The target is an acyl carrier protein from Bacteroidota, a member of a family of small, acidic proteins that carry growing acyl chains.

Target sequence: MKEELLYKIAEILEEDEITIEDELNGFDEWDSLTGLSIIALVDSEYNKTLSNEQIKQFVTVGDLVAFILE

The binder is a 125-residue nanobody (VHH) with this starting sequence: QVQLVESGGGVVQPGRSLRLSCAASGSVSSISRMGWYRQAPGKQRELVASIRISKDRTNYADSVKGRFTISRDNSKNTMYLQMNSLKPEDTAVYYCYAIVRREGRVVVEISDYYWGQGTQVTVSS

The predicted pose of the binder on its target:
Amino acid sequence: MKEELLYKIAEILEEDEITIEDELNGFDEWDSLTGLSIIALVDSEYNKTLSNEQIKQFVTVGDLVAFILE
Amino acid sequence: QVQLVESGGGVVQPGRSLRLSCAASGSVSSISRMGWYRQAPGKQRELVASIRISKDRTNYADSVKGRFTISRDNSKNTMYLQMNSLKPEDTAVYYCYAIVRREGRVVVEISDYYWGQGTQVTVSS
Repeated sequence: MKEELLYKIAEILEEDEITIEDELNGFDEWDSLTGLSIIALVDSEYNKTLSNEQIKQFVTVGDLVAFILE
Repeated sequence: QVQLVESGGGVVQPGRSLRLSCAASGSVSSISRMGWYRQAPGKQRELVASIRISKDRTNYADSVKGRFTISRDNSKNTMYLQMNSLKPEDTAVYYCYAIVRREGRVVVEISDYYWGQGTQVTVSS
């Protein structure tokens, strides 16, 4: 379910409200450390490998979610 | 319920300015975010700018940073988009939107969005 993933991304970014249309660069906490936390989440809970280069290519939360749930 | 009424669109020459307005009515105290999307012919709509009401945080698409400014007037429940240095690629229908927050919900759903009717902005020489 997409909602649980969005909740976890919001927790990593320290956000109390998130939409799929939010731009990742618009979050105060979007940086290399939170990027590593997302990579770890994706590996541990979704059994996918996400690289630092791939994470930089995503523009929106929806782009990231679509990749993860692919 | 929340209703949104847009105004201020028009036809202008490149380099000129326009100011869009979005007046909100109804359950306005529950609005957590307001902003603008735009959709050019044959393209997907895109977020232009938004403002988080409780955090007073603004966000802008890269294509409009430095040229567009979002603001609001709490006394009038009205949000504005000041569009300076307009370019032909800014031509689109601009939609005001609002997100109504439900207590205890972090993830926004489609039913939480409220939309205006759209106002046309055309930048042409």

The site considered here comprises target residues E3, L6, Y7 and A10, which are helical, and much of the stretch from E15 to D28, which is mostly loop. Numbering is sequential along each chain and follows no antibody scheme. All structures and binding outcomes are computational estimates, and none has been measured. Each design is made from the best so far, called the working design, and compared with it.

## Design 1

In a word, the prediction for R to K at position 33, in CDR1, is worse. Lysine keeps the positive charge but offers fewer hydrogen bond donors. Neither this design nor the starting nanobody can be placed reliably on the target, so contacts cannot explain the difference.

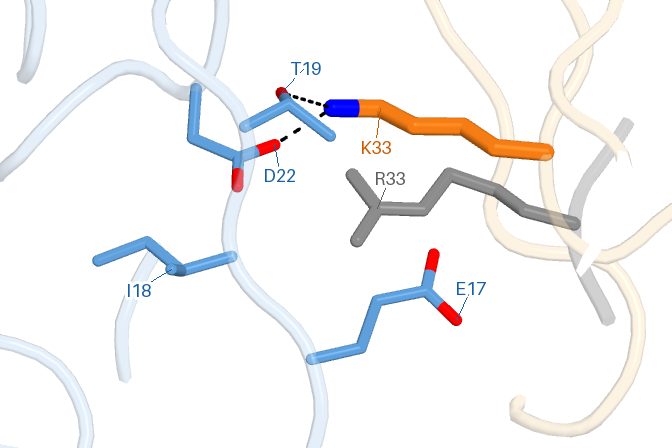
R to K at position 33, with the old side chain in gray, the new one in orange, and target E17, I18, T19 and D22 in blue. These views use one predicted model apiece and draw its polar contacts as dashes; a bond that most other predictions lack is treated as absent in the text.

## Design 2

Introducing I to L at position 99, in CDR3, decreases predicted affinity. The swap only moves a branch in a hydrophobic side chain, and with the binding mode unresolved, the cause is unclear.

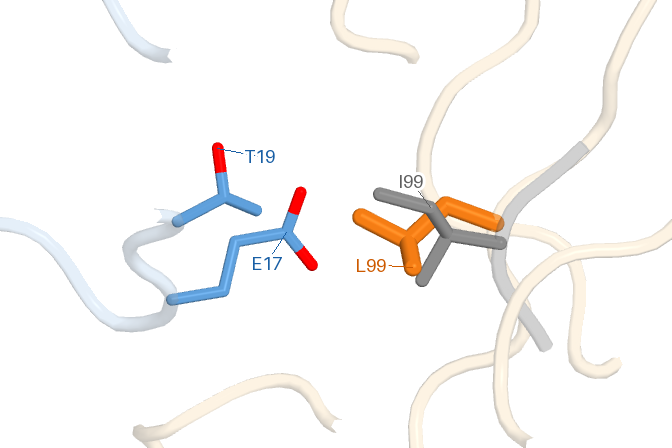
I to L at position 99, with target E17 and T19.

## Design 3

The binder with R to L at position 33, N to R at position 59 and R to S at position 101 is a weaker predicted hit than the working design. CDR1 and CDR3 each lose a positive charge while CDR2 gains one, and no dependable complex emerges.

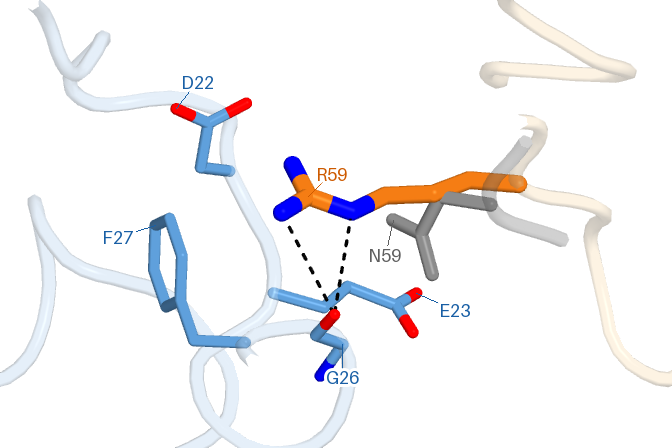
N to R at position 59, with target D22, E23, G26 and F27.

## Design 4

For V to D at position 108, the computed verdict is worse. An added carboxylate in CDR3 may suit an acidic target poorly, though the placement is too uncertain to identify a particular repulsion.

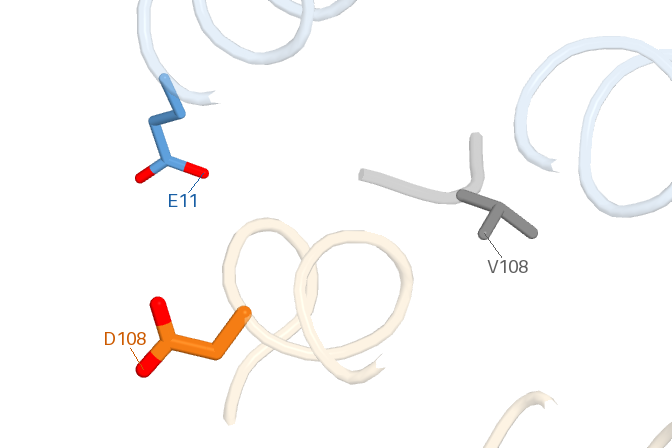
V to D at position 108, with target E11 and the old binder overlaid on the new pose.

## Design 5

Introducing V to H at position 108 and Y to H at position 113 lowers expected affinity. Polar imidazoles replace an aliphatic side chain and a phenol in CDR3, with no trustworthy geometry to show what either does.

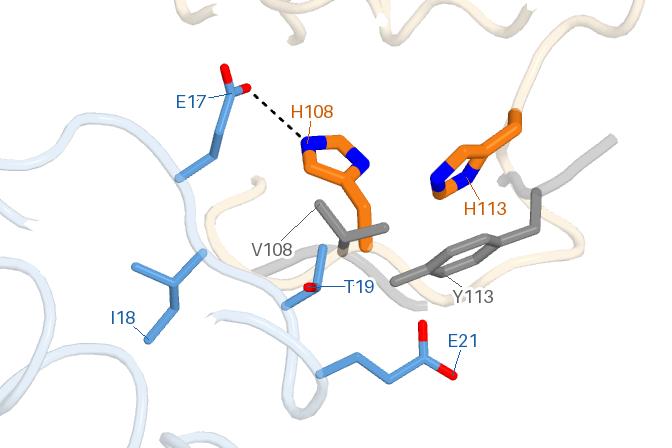
V to H at position 108 and Y to H at position 113, with target E17, I18, T19 and E21.

## Design 6

With R to M at position 33, R to G at position 52 and N to W at position 59, the binder is a weaker modelled hit. Removing arginines from CDR1 and CDR2 plausibly reduces attraction to the target, but the binder's orientation remains undetermined.

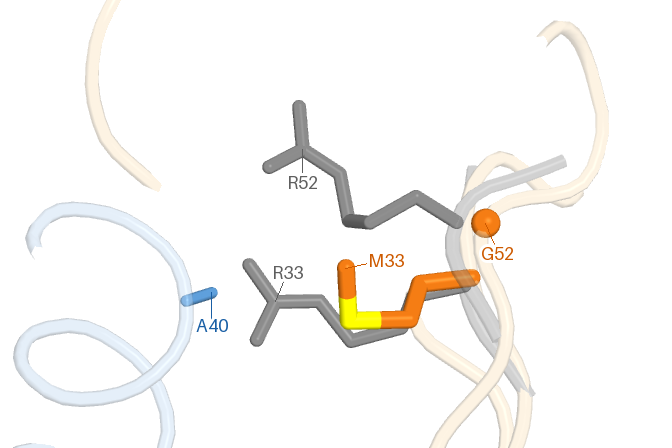
R to M at position 33 and R to G at position 52, with target A40 and the old binder overlaid on the new pose.

## Design 7

Taken together, R to P at position 33, K to N at position 55 and R to H at position 101 are predicted to be worse. Every CDR gives up a positive charge, which may matter, although there are no reliable contacts to consult. The starting nanobody remains the working design.

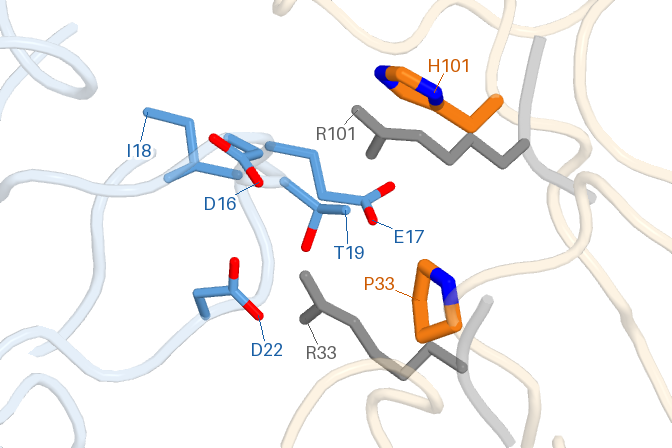
R to P at position 33 and R to H at position 101, with target D16, E17, I18, T19 and D22.

## Design 8

Introducing S to R at position 54, N to H at position 59 and I to P at position 110 increases predicted affinity, and the binder now settles into a defined position. In CDR2, R54 forms a salt bridge with target D16, while H59 hydrogen bonds to target E23 and rests against E23, N25 and G26. P110, in CDR3, makes no lasting contact, though proline could restrict the shape of its loop.

A cation and a polar ring both suit this acidic surface, but no single swap can take the credit. All three are carried forward.

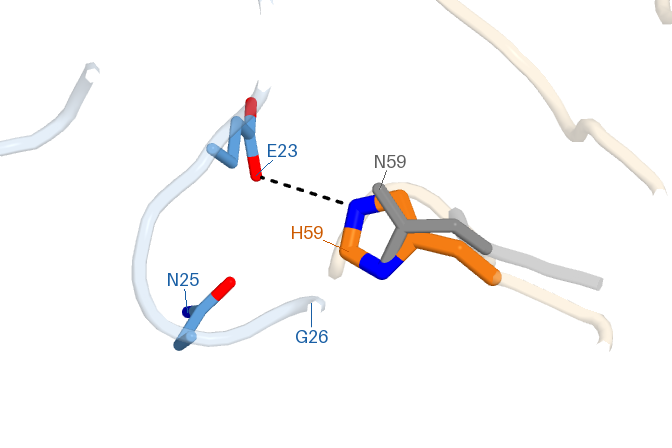
N to H at position 59, with target E23, N25 and G26.

## Design 9

The binder with R to Y at position 57 and H to Q at position 59, both in CDR2, is a stronger predicted hit than the working design. The old R57 forms salt bridges with target E15 and D28. Y57 instead takes over the former role of H59, hydrogen bonding to target E23 and lying against E23, N25 and G26. Q59 stays against target E23 and hydrogen bonds to the backbone of E21 and E23.

Elsewhere, binder R33, L47 and R52 gain packing against target T19, E21 and D22, respectively. Binder R45 loses its salt bridge to target E21, and binder R52 its hydrogen bond to the target E17 backbone. A closer fit along the loop seems to outweigh the lost charge pairs, and both swaps are kept.

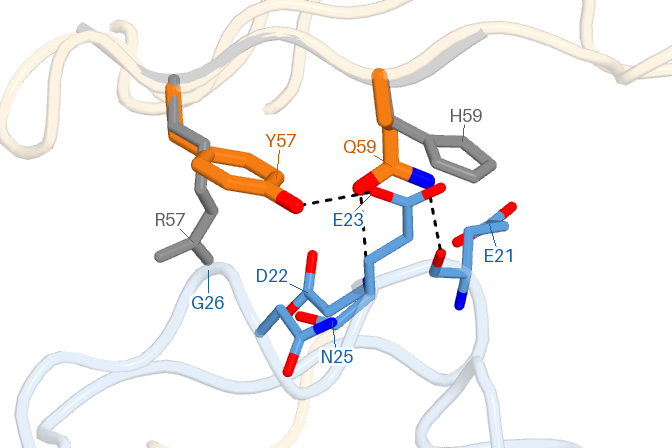
R to Y at position 57 and H to Q at position 59, with target E21, D22, E23, N25 and G26 and the old binder overlaid on the new pose.

## Design 10

The prediction for R to S at position 54, Y to R at position 57 and V to P at position 107 is, in short, far worse. Serine at 54 loses the salt bridge to target D16. R57 exchanges the tyrosine's contacts for a salt bridge with target E15, a hydrogen bond to the G26 backbone and packing against F27. In CDR3, P107 keeps the valine's contact with target L6 and Y7 but not E3.

Binder R52 shifts from target D22 and E23 to E15, and binder R33 leaves target T19. Target E23 gains a salt bridge with binder K65 but also sits near the like charge of binder D62. The new charge pairs apparently cannot compensate for the disturbed fit.

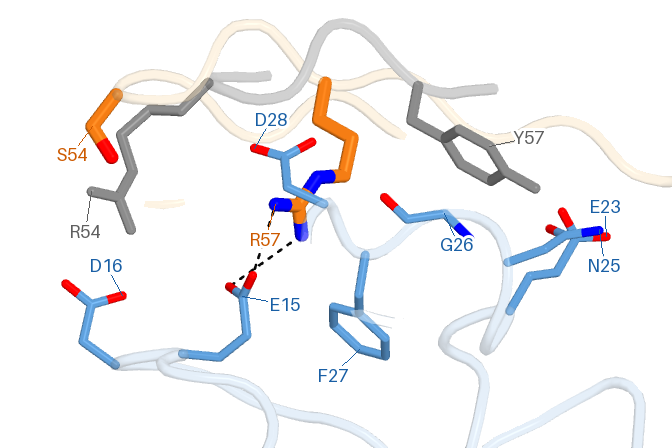
Y to R at position 57 and R to S at position 54, with target E15, D16, E23 and N25 to D28.

## Design 11

Introducing V to S at position 106 and Y to R at position 113, both in CDR3, sharply decreases modelled affinity. V106 nestles against target Y7 and D16 and shares a backbone hydrogen bond with I18. Serine retains that bond and adds a similar one to target D16, but loses the packing. R113 turns the tyrosine's hydrogen bond with target E21 into a salt bridge.

Binder R101 and V107 also lose packing against target D16 and E3, respectively, although binder R52 gains contacts at target G26 and F27. Looser CDR3 packing is a plausible cause, but the two swaps cannot be separated.

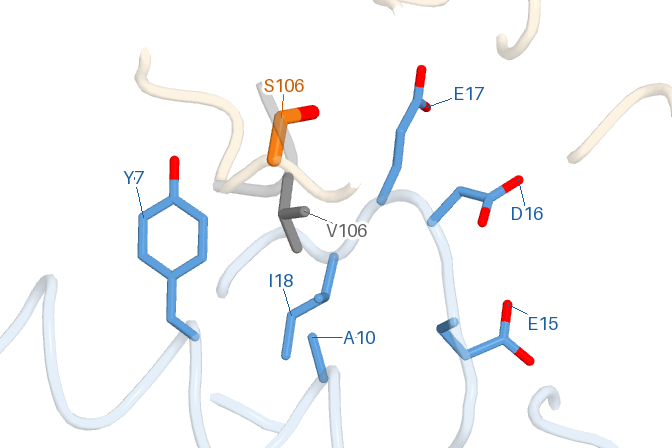
V to S at position 106, with target Y7, A10 and E15 to I18.

## Design 12

The binder with R to S at position 52 is a far weaker predicted hit. This CDR2 arginine forms a salt bridge with target D22, lies against D22 and G26, and hydrogen bonds to the E23 backbone. Serine has neither its charge nor its reach, and the binder no longer docks convincingly. Since this is the only swap, R52 appears to be an anchor.

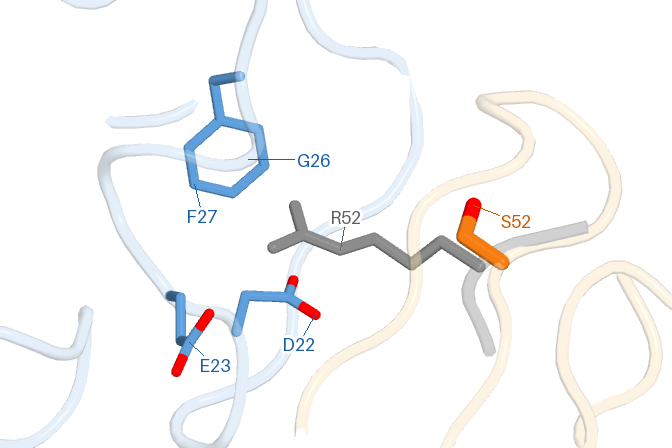
R to S at position 52, with target D22, E23, G26 and F27.

## Design 13

In a word, S to D at position 111 is computed to be neutral. Neither side chain at this CDR3 position engages the target consistently, which may be why the negative charge is tolerated. The working design keeps serine.

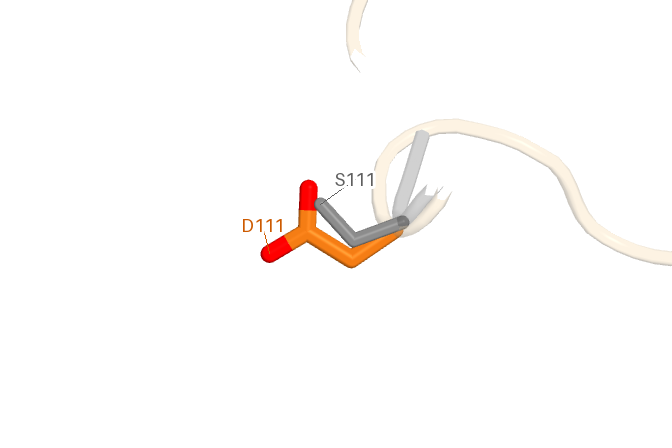
S to D at position 111, with no target residue near enough to draw.

## Design 14

Introducing Q to R at position 59 and I to A at position 99 greatly reduces expected affinity and leaves the binding mode uncertain. In the working design, Q59 bonds to the backbone of target E21 and E23, while I99 only grazes target E17 and T19. Arginine may fit the glutamine's space poorly, or alanine may leave CDR3 less well supported.

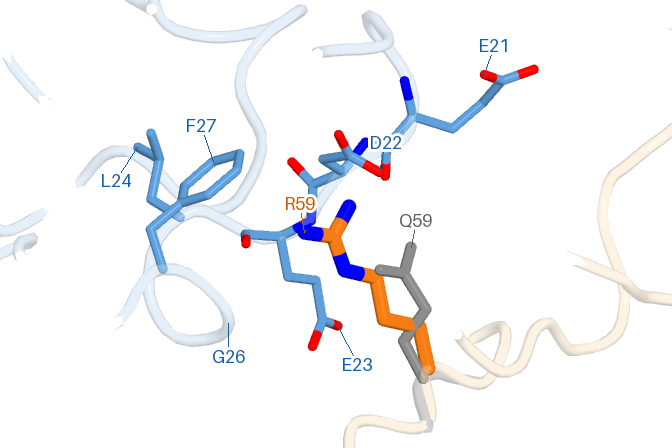
Q to R at position 59, overlaid on the earlier pose, with target E21 to L24, G26 and F27.

## Design 15

With R to E at position 52 and Y to F at position 113, the binder is a much weaker modelled hit and has no dependable placement. Glutamate puts a negative charge where arginine pairs with target D22, and phenylalanine lacks the hydroxyl for bonding to target E21. Given Design 12, losing R52 could be enough, so the cost of F113 is unknown.

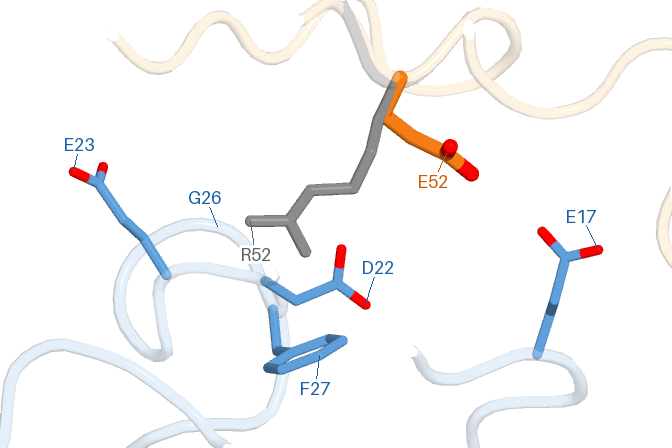
R to E at position 52, overlaid on the earlier pose, with target E17, D22, E23, G26 and F27.

## Design 16

For V to L at position 100, in CDR3, the one-word prediction is better. Valine has no persistent contact with the target, and the longer leucine merely brushes target E17. However, binder R105 gains a salt bridge with target E17, and binder V108 gains packing against target I18. The benefit therefore seems indirect, perhaps through better seating of CDR3. L100 joins the working design.

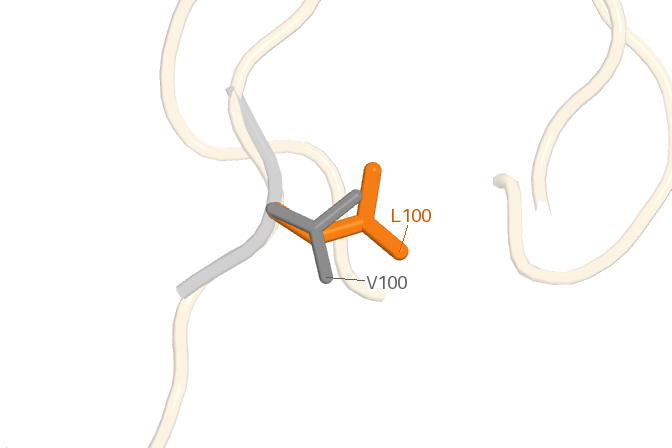
V to L at position 100, with no target residue near enough to draw.

## Design 17

Introducing V to Y at position 107 strongly decreases predicted affinity. Valine fits against E3, L6 and Y7 on the target helix, whereas tyrosine adds a hydrogen bond to E3 but loses Y7. The contacts just gained by binder R105 and V108 disappear, as does the packing of binder R33 against target E17.

New contacts from binder R52 to target G26 and from binder V106 to target A10 do not make up the difference. The large ring may push CDR3 out of its close fit.

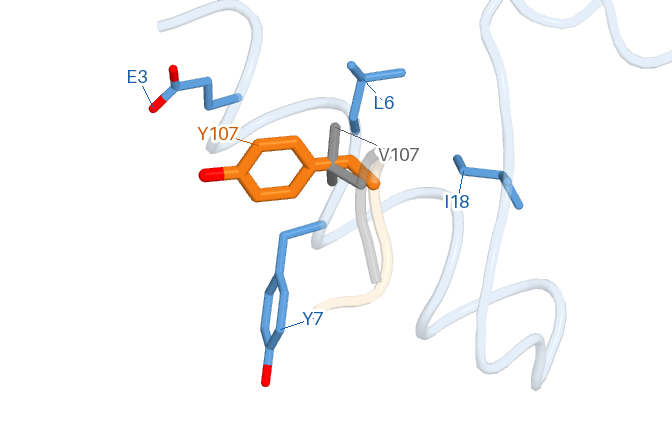
V to Y at position 107, with target E3, L6, Y7 and I18.

## Design 18

The binder with I to M at position 99 is a weaker computed hit than the working design. Methionine presses against target E17, which isoleucine only skims. Yet binder R33 loses packing against target E17 and T19, and binder R105 loses its salt bridge to E17. Leucine and alanine at this position also appear in poorer designs, so the shape of isoleucine may help to organize its neighbors.

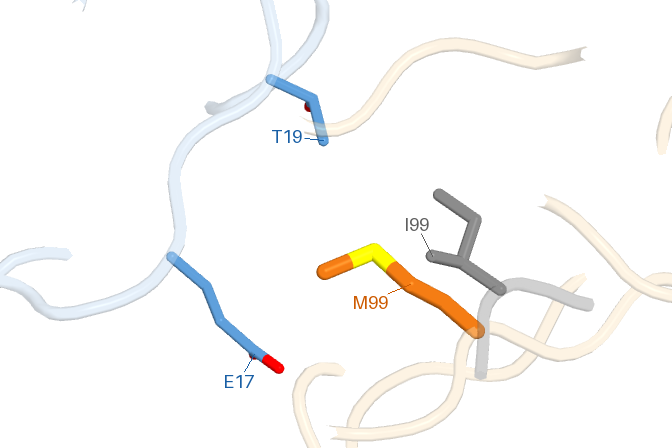
I to M at position 99, with target E17 and T19.

## Design 19

For K to N at position 55, in CDR2, the predicted effect is roughly neutral. The lysine's salt bridges to target E15 and D28 give way to a hydrogen bond with the G26 backbone. Binder R54 switches from target D16 to E15, binder R52 adds contacts with target G26 and F27, and binder R33 loses packing against target E17. Gains and losses appear to balance, and the working design keeps lysine.

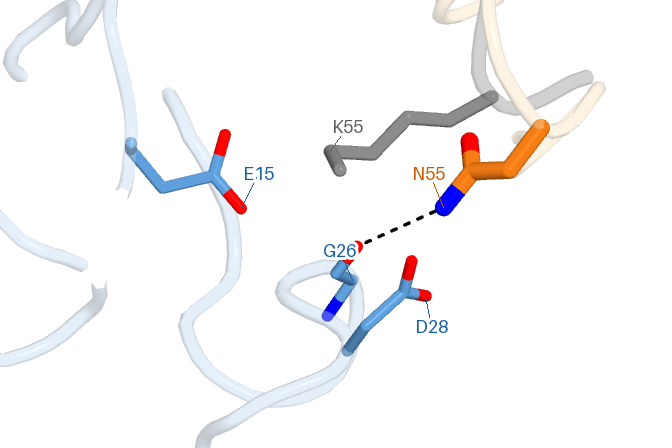
K to N at position 55, with target E15, G26 and D28.

## The resulting binder

The best design overall is Design 16. Relative to the start, it carries S to R at position 54, R to Y at position 57, N to Q at position 59, V to L at position 100 and I to P at position 110. It is predicted to bind far better than the starting nanobody, with moderate confidence in the modelled interface.

Final sequence: QVQLVESGGGVVQPGRSLRLSCAASGSVSSISRMGWYRQAPGKQRELVASIRIRKDYTQYADSVKGRFTISRDNSKNTMYLQMNSLKPEDTAVYYCYAILRREGRVVVEPSDYYWGQGTQVTVSS

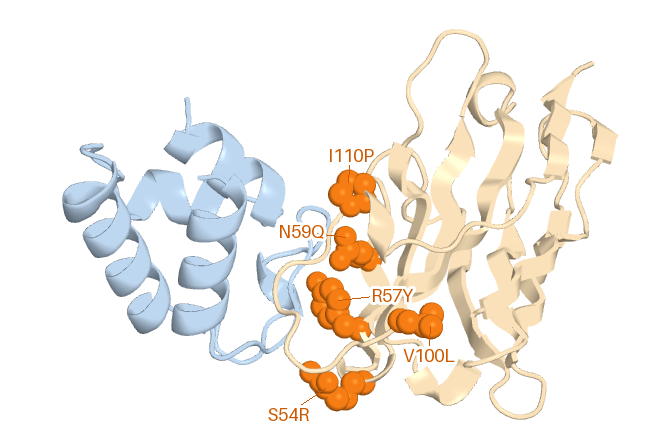
The final complex, with the target in pale blue, the binder in pale orange and the side chains that differ from the start as orange spheres.

## What the target favors

The predictions favor well-placed positive side chains along the target's acidic loop. The clearest case is arginine at binder position 52, facing target D22. Binder R33, R54, K55, R101 and R105 supply further salt bridges, although asparagine can stand in at 55. Charge alone is not enough: at 57 and 59, the favored pair is tyrosine and glutamine, which pack and hydrogen bond around target E23. Binder Y37 and Y113 donate hydrogen bonds to target E21, though neither is tested alone.

In CDR3, the predictions favor compact hydrophobic side chains. Valines at 106 to 108 cover the target helix and the region around I18, with 106 and 108 also bonding to the I18 backbone. Isoleucine at 99 and leucine at 100 are preferred despite little direct contact.

The predictions argue against removing R52, placing a bulky ring at 107 or replacing I99. With less certainty, they also disfavor polar side chains at 106 or 108 and arginine at 57 or 59. On this target, a new contact tends not to help when its neighbors lose theirs.